Biochemist: The target is a Cro/Cl family transcriptional regulator from Halieaceae.

Target sequence: MTIEEVLKIWTPARLSEVLGTSIQNVCGWMREDRIPMGRQYELQVKSGGRLQASNFDPERDYLANGQRRGRRQP

Starting minibinder: GSLSKKERLEKIKAALAIQKEALEAAKKQGASQDVIDDTAAFISNNEDILADPDSYDTEDAAKDAEVQVEYLKKFFRANGVKFPGF

The two are predicted to dock like this:
Amino acid sequence: MTIEEVLKIWTPARLSEVLGTSIQNVCGWMREDRIPMGRQYELQVKSGGRLQASNFDPERDYLANGQRRGRRQP
Amino acid sequence: GSLSKKERLEKIKAALAIQKEALEAAKKQGASQDVIDDTAAFISNNEDILADPDSYDTEDAAKDAEVQVEYLKKFFRANGVKFPGF
Repeated sequence: MTIEEVLKIWTPARLSEVLGTSIQNVCGWMREDRIPMGRQYELQVKSGGRLQASNFDPERDYLANGQRRGRRQP
Repeated sequence: GSLSKKERLEKIKAALAIQKEALEAAKKQGASQDVIDDTAAFISNNEDILADPDSYDTEDAAKDAEVQVEYLKKFFRANGVKFPGF
């Protein structure tokens, strides 16, 4: 899942409340577009499966220097 | 390149001023509670940082302040709310 997808369900303030985490942590996820895996599983459950946790690994997605390929689950 | 602590705090203060204007504009325009709550949450967080900056990572806080303002511009637009200065 991406932070943009998550924010369509819960706004930043609501997301902070839902996860019991600081607004600073949520803002960091917004800045980096990266949600910790444990939080992704929590959001998968809380969204009733509308959001799906991703094992996406940026290093694994790079097949050659300077080129990017279509991404797959790790 | 990192900014000095003074420069980081000045960025946070500038974002806070924008957010306070945005909150008042949202209230005047009858914006939804979500718009008001998000704006107020960012304001409260930035006020806490400025009240005790030694307790926070001010480099991250300054970057987050920029992210917050850009998010609010998009969120206001998506909700038909005019953002101050835009």

Structural biologist: The structures and binding effects here are all computed, not measured.

Biochemist: Does D64→E make a better binder than the starting design?

Structural biologist: The binder's D64, in helix 3, rests against target C27 and forms a salt bridge with target R31. Yes, the variant is predicted to bind better, and it becomes the reference, the design we build on and compare against. Glutamate keeps those contacts and also packs against target G28 and R31, so its extra reach may help in this setting.

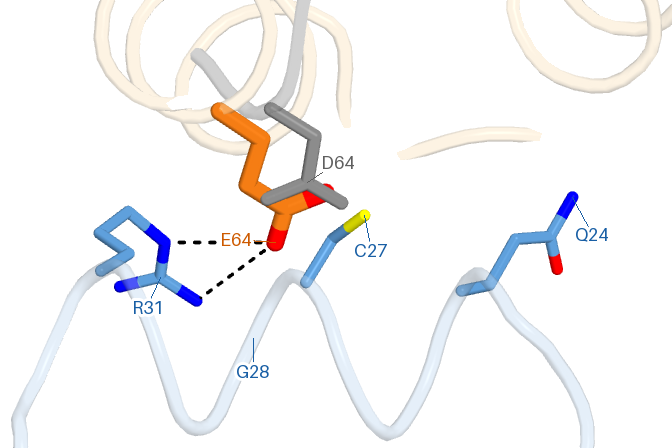
D64→E near target Q24, C27, G28 and R31, with the old side chain gray, the new one orange and target residues blue. In every panel, a dashed line is a polar contact in that particular model; the description keeps to bonds found in a majority of the models.

Biochemist: Is the variant with D37→E and K63→E a weaker or stronger partner?

Structural biologist: D37, in helix 2, only grazes target A13, while K63, in helix 3, lies against target R31. Much weaker, the predictions say. Both contacts persist, but the binder shifts position. Reversing the charge at 63 may upset an already acidic stretch of the binder, though neither substitution can be blamed alone.

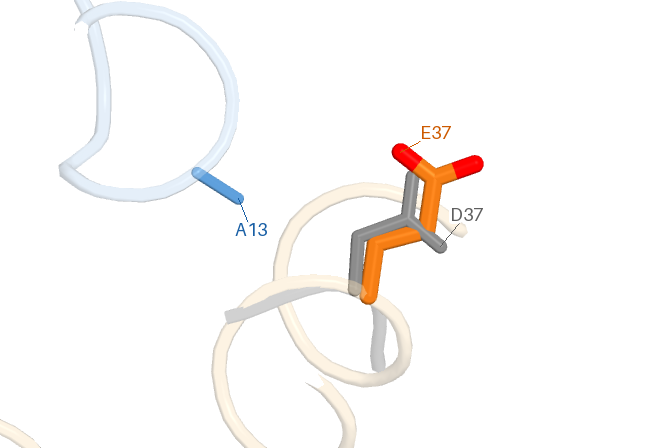
D37→E beside target A13.

Biochemist: D38→V: good idea or bad idea for binding?

Structural biologist: From helix 2, D38 touches target P12 and hydrogen-bonds to target T11 and the backbone of target A13. Bad idea; predicted binding drops sharply, and no reliable bound arrangement emerges. Valine's side chain cannot form hydrogen bonds, which this site probably needs.

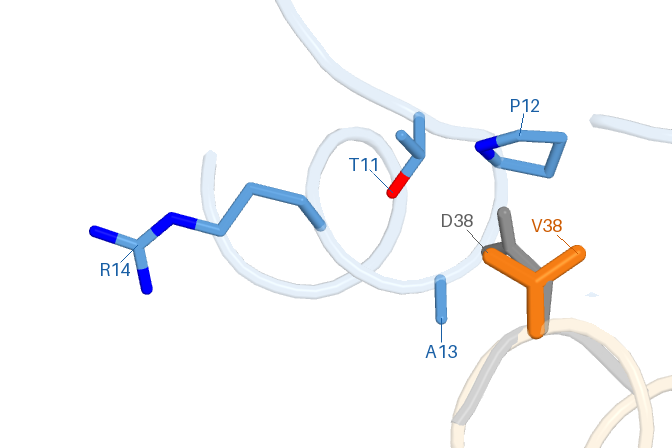
D38→V laid onto the earlier design's pose, near target T11, P12, A13 and R14.

Biochemist: Is Y71→I an improvement on the reference?

Structural biologist: Y71, in helix 3, sits against the target's L7, P12 and M30. No, it is a large predicted step backward, leaving the binder's placement uncertain. Isoleucine is hydrophobic too, but probably too short to cover this patch as a ring does.

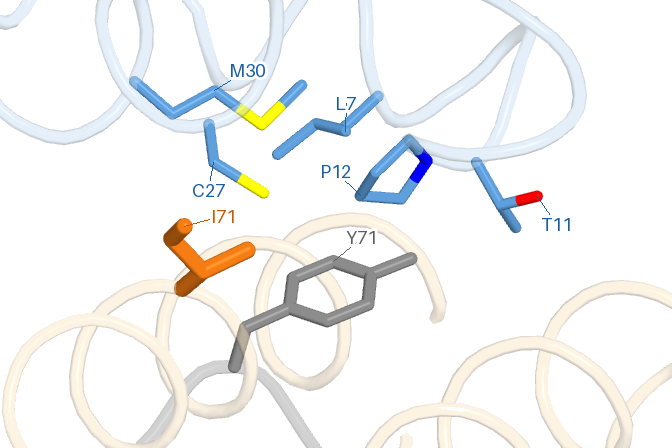
Y71→I among target L7, T11, P12, C27 and M30.

Biochemist: Do S2→P, D38→N and A78→Q together compromise binding?

Structural biologist: Loop residue S2 and helix 3 residue A78 make no lasting target contact, while D38 engages target T11, P12 and A13. No, the variant is a predicted improvement, and all three substitutions enter the reference. N38 touches the same residues and keeps the hydrogen bond to the A13 backbone, though not the one to T11.

Elsewhere, binder Y56 reaches target G70 and binder D60 forms a salt bridge with target R69, while binder D34 and A41 lose their packing with target T11 and I23. Position 38 evidently can do without a charge, but no single substitution can take the credit.

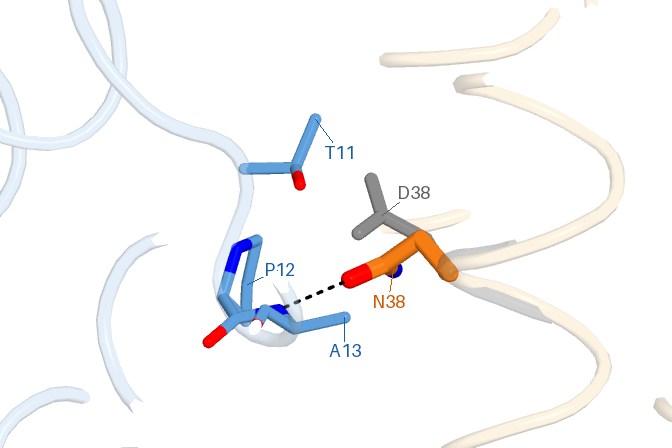
D38→N near target T11, P12 and A13, with the old binder laid onto the new pose.

Biochemist: Do A41→S, E64→M and K74→W give a better binder?

Structural biologist: A41, in helix 2, brushes target A13 and I23, and K74, in helix 3, has no steady partner. E64 contacts target C27 and G28 and pairs with target R31 and R69. No, it is predicted to be a far poorer binder, with no dependable pose. Losing the salt bridges at 64 is a plausible cause, but the other substitutions may contribute.

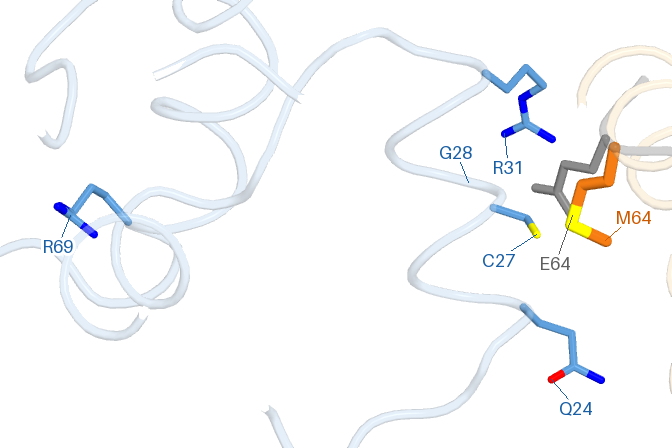
E64→M near target C27, G28, R31 and R69.

Biochemist: With E64→I and Y71→A, is the binder weaker or stronger?

Structural biologist: E64 pairs with those target arginines, and Y71 covers target L7, P12 and M30. Far weaker, by prediction, and it cannot be placed with confidence. It gives up both an acid and a large hydrophobic surface, and either loss might be enough.

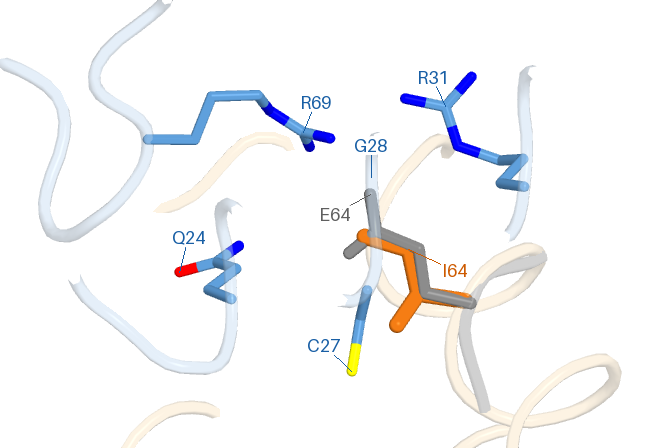
E64→I laid onto the earlier design's pose, near target C27, G28, R31 and R69.

Biochemist: And going back with E64→D, good idea or bad?

Structural biologist: E64 lies across target C27, G28 and R31, with salt bridges to R31 and R69. Neither, really. Predicted binding holds steady, and the reference keeps E64. Aspartate retains the C27 contact and the R31 bridge, while the binder's links to target R69 and G70 disappear. Glutamate's earlier advantage does not show in this background, so the shared negative charge may matter more than length.

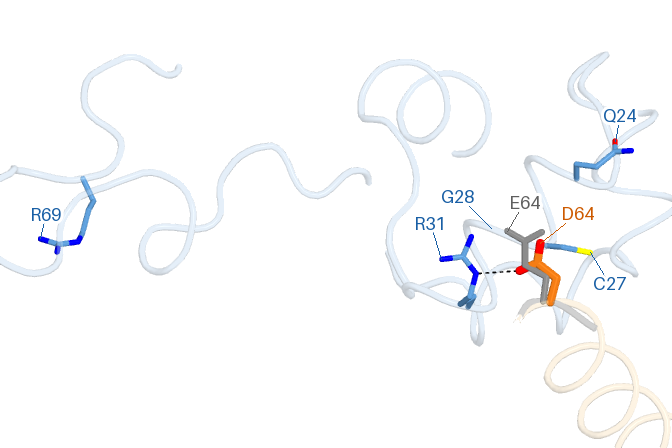
E64→D beside target C27, G28, R31 and R69.

Biochemist: Does K5→R improve on the reference?

Structural biologist: K5, in helix 1, has no regular contact with the target. No, the two are roughly equal in the predictions, so K5 stays. Arginine finds no partner either. The binder's contacts with target R69 and G70 vanish again, suggesting that they contribute little.

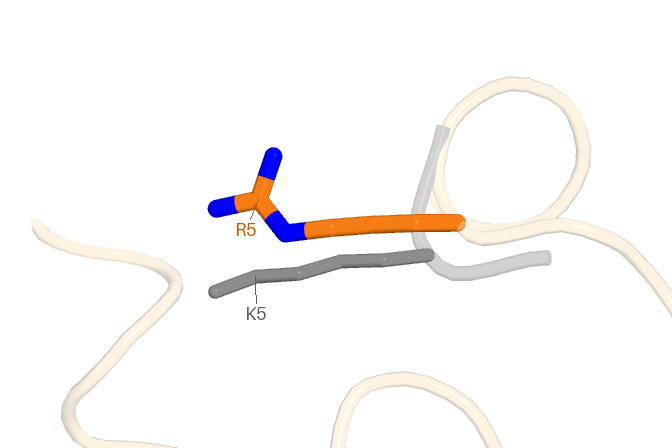
K5→R, with no target residue close enough to be drawn.

Biochemist: Does combining E59→D with E64→D compromise binding?

Structural biologist: E59, in helix 3, does not steadily touch the target, whereas E64 engages the site around target R31. No, it is predicted to match the reference, which is unchanged. D59 gains no contact, and D64 keeps the R31 salt bridge. Some packing goes, including binder F42 against target C27, at no apparent cost.

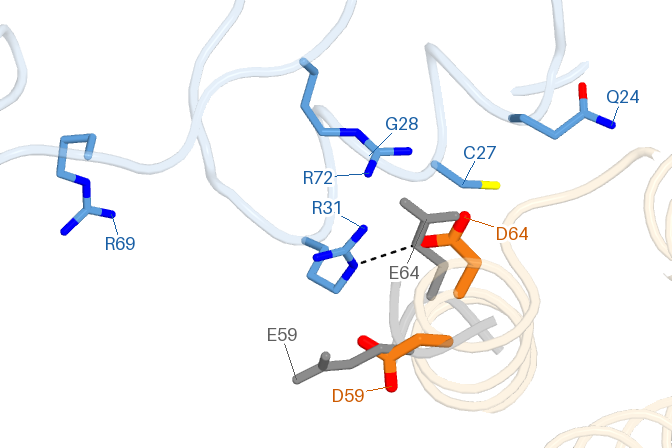
E64→D and E59→D with target C27, G28, R31, R69 and R72.

Biochemist: Is the version with N45→F and K63→H a better binder?

Structural biologist: N45, in helix 2, touches target I23, and K63 leans on target R31. No, it is computed to be much poorer. F45 spreads over target I23, Q24 and C27, and H63 still meets R31, but the pose moves and binder E64 loses target G28 and R69. The bulky ring may displace the binder, or lysine may matter at 63, since both variants replacing it shift and fare badly.

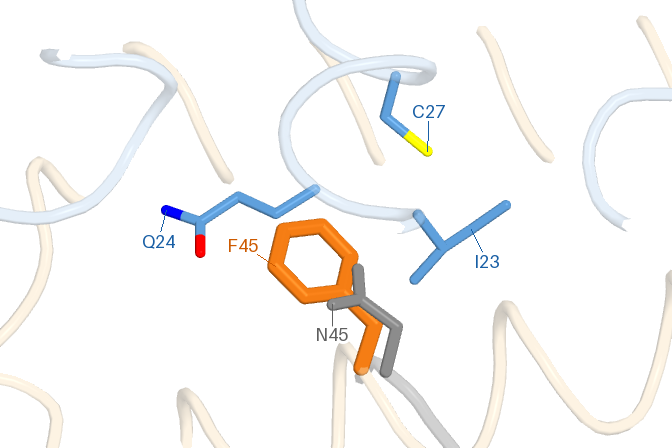
N45→F beside target I23, Q24 and C27.

Biochemist: Does G85→N make a weaker or stronger partner?

Structural biologist: G85 lies in a loop near the binder's end, without steady target contact. Apparently neither: modelled binding is about the same, and glycine stays. Asparagine does not engage the target, and the links to target R69 and G70 again drop out.

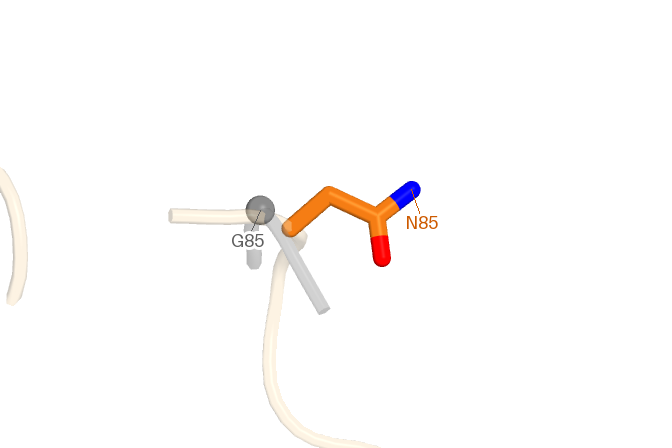
G85→N, with no target residue near enough to show.

Biochemist: S44→K with N45→L: good idea or bad?

Structural biologist: Both are in helix 2, where S44 has no lasting target contact and N45 meets target I23. Good idea; predicted affinity rises, and both join the reference. L45 packs against target I23 and Q24, K44 finds no partner, and the contacts with target R69 and G70 go. Leucine plausibly suits the hydrophobic I23 without phenylalanine's bulk, although a contribution from K44 cannot be excluded.

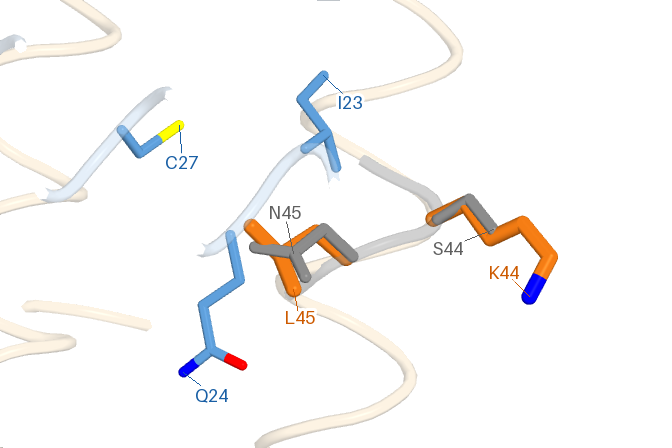
N45→L and S44→K near target I23, Q24 and C27.

Biochemist: Is Y71→F predicted to be an improvement?

Structural biologist: Y71 still covers target L7, P12 and M30. No, roughly equal, so tyrosine remains. Phenylalanine makes the same contacts. Taken with the isoleucine result, that suggests the ring matters and the hydroxyl is dispensable.

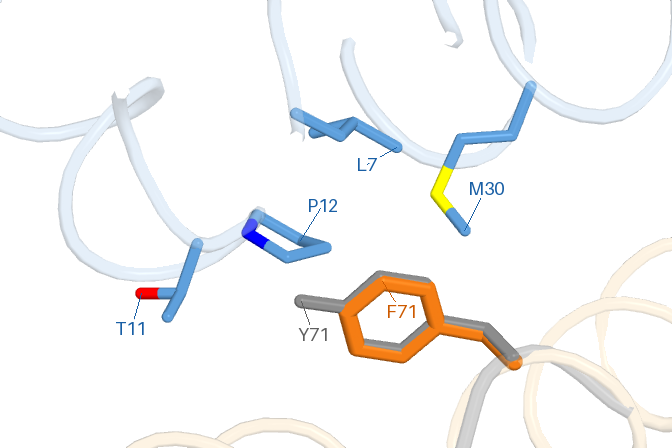
Y71→F among target L7, T11, P12 and M30.

Biochemist: Does F42→M compromise binding?

Structural biologist: F42, in helix 2, nestles against target P12, I23 and C27. Yes, severely in the predictions, which offer no trustworthy pose. Flexible methionine probably cannot fill this site as a broad, rigid ring does.

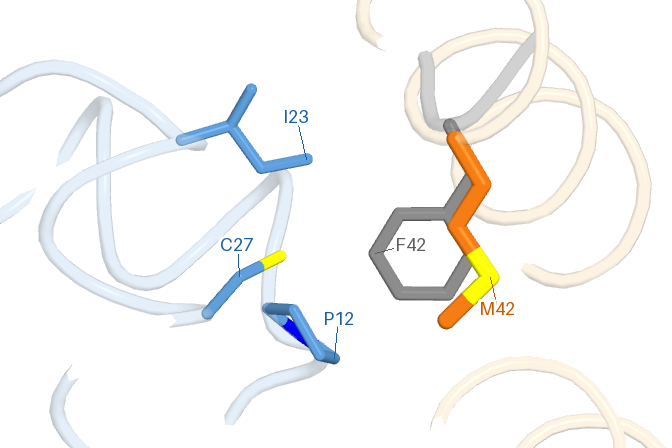
F42→M laid onto the earlier design's pose, near target P12, I23 and C27.

Biochemist: Do E64→H and F75→Y make a better binder?

Structural biologist: E64 packs against target C27, G28 and R31 and bridges to R31, while F75, in helix 3, touches target T11. No, this is expected to be a poorer binder. Both new residues keep that packing, but the salt bridge goes, as does packing of binder F42 with target C27 and binder D60 with target R31. The missing charge is a likely cause, though the added hydroxyl at 75 may also matter.

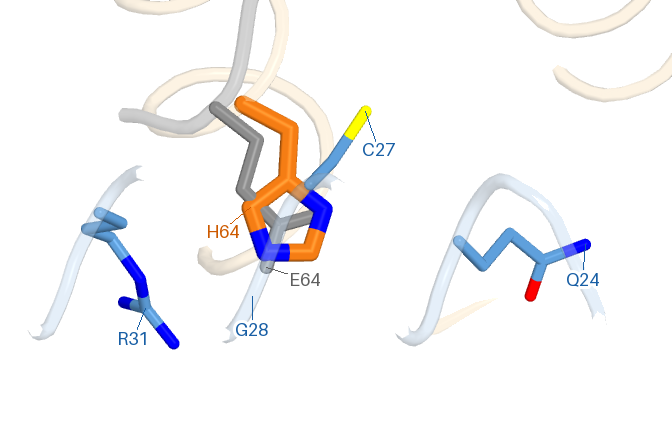
E64→H beside target Q24, C27, G28 and R31.

Biochemist: Which design is best overall?

Structural biologist: The one carrying S2→P, D38→N, S44→K, N45→L, D64→E and A78→Q. It is predicted to bind far better than the starting design, with a confidently modelled interface.

Its sequence: GPLSKKERLEKIKAALAIQKEALEAAKKQGASQDVIDNTAAFIKLNEDILADPDSYDTEDAAKEAEVQVEYLKKFFRQNGVKFPGF

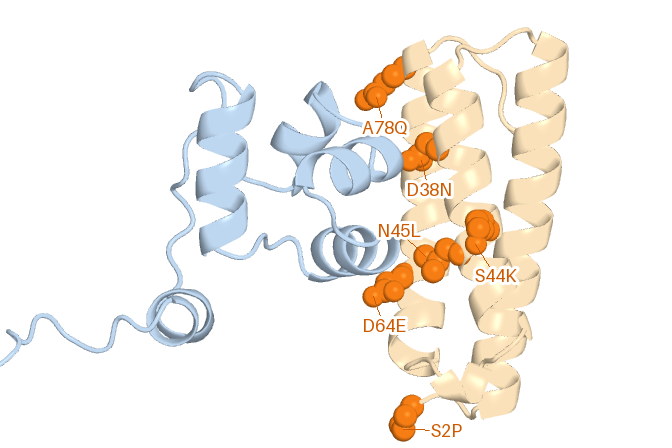
The final complex, with the target pale blue, the binder pale orange and side chains that differ from the start as orange spheres.

Biochemist: So what does this target want from a binder?

Structural biologist: The predictions favor aromatic rings at binder positions 42 and 71, covering the target's hydrophobic L7, P12, I23, C27 and M30. Phenylalanine suits 42, and either tyrosine or phenylalanine suits 71. They also favor a small polar residue at 38, asparagine or aspartate, that hydrogen-bonds to the target's A13 backbone, and an acid at 64 that joins binder D60 in pairing with target R31. Leucine at 45 and lysine at 63 look favorable, though that evidence comes from combined substitutions.

They argue against giving up either ring or putting valine at 38 and, less certainly, against removing the acid at 64 or placing a bulky ring at 45. Contacts with target R69 and G70 appear optional.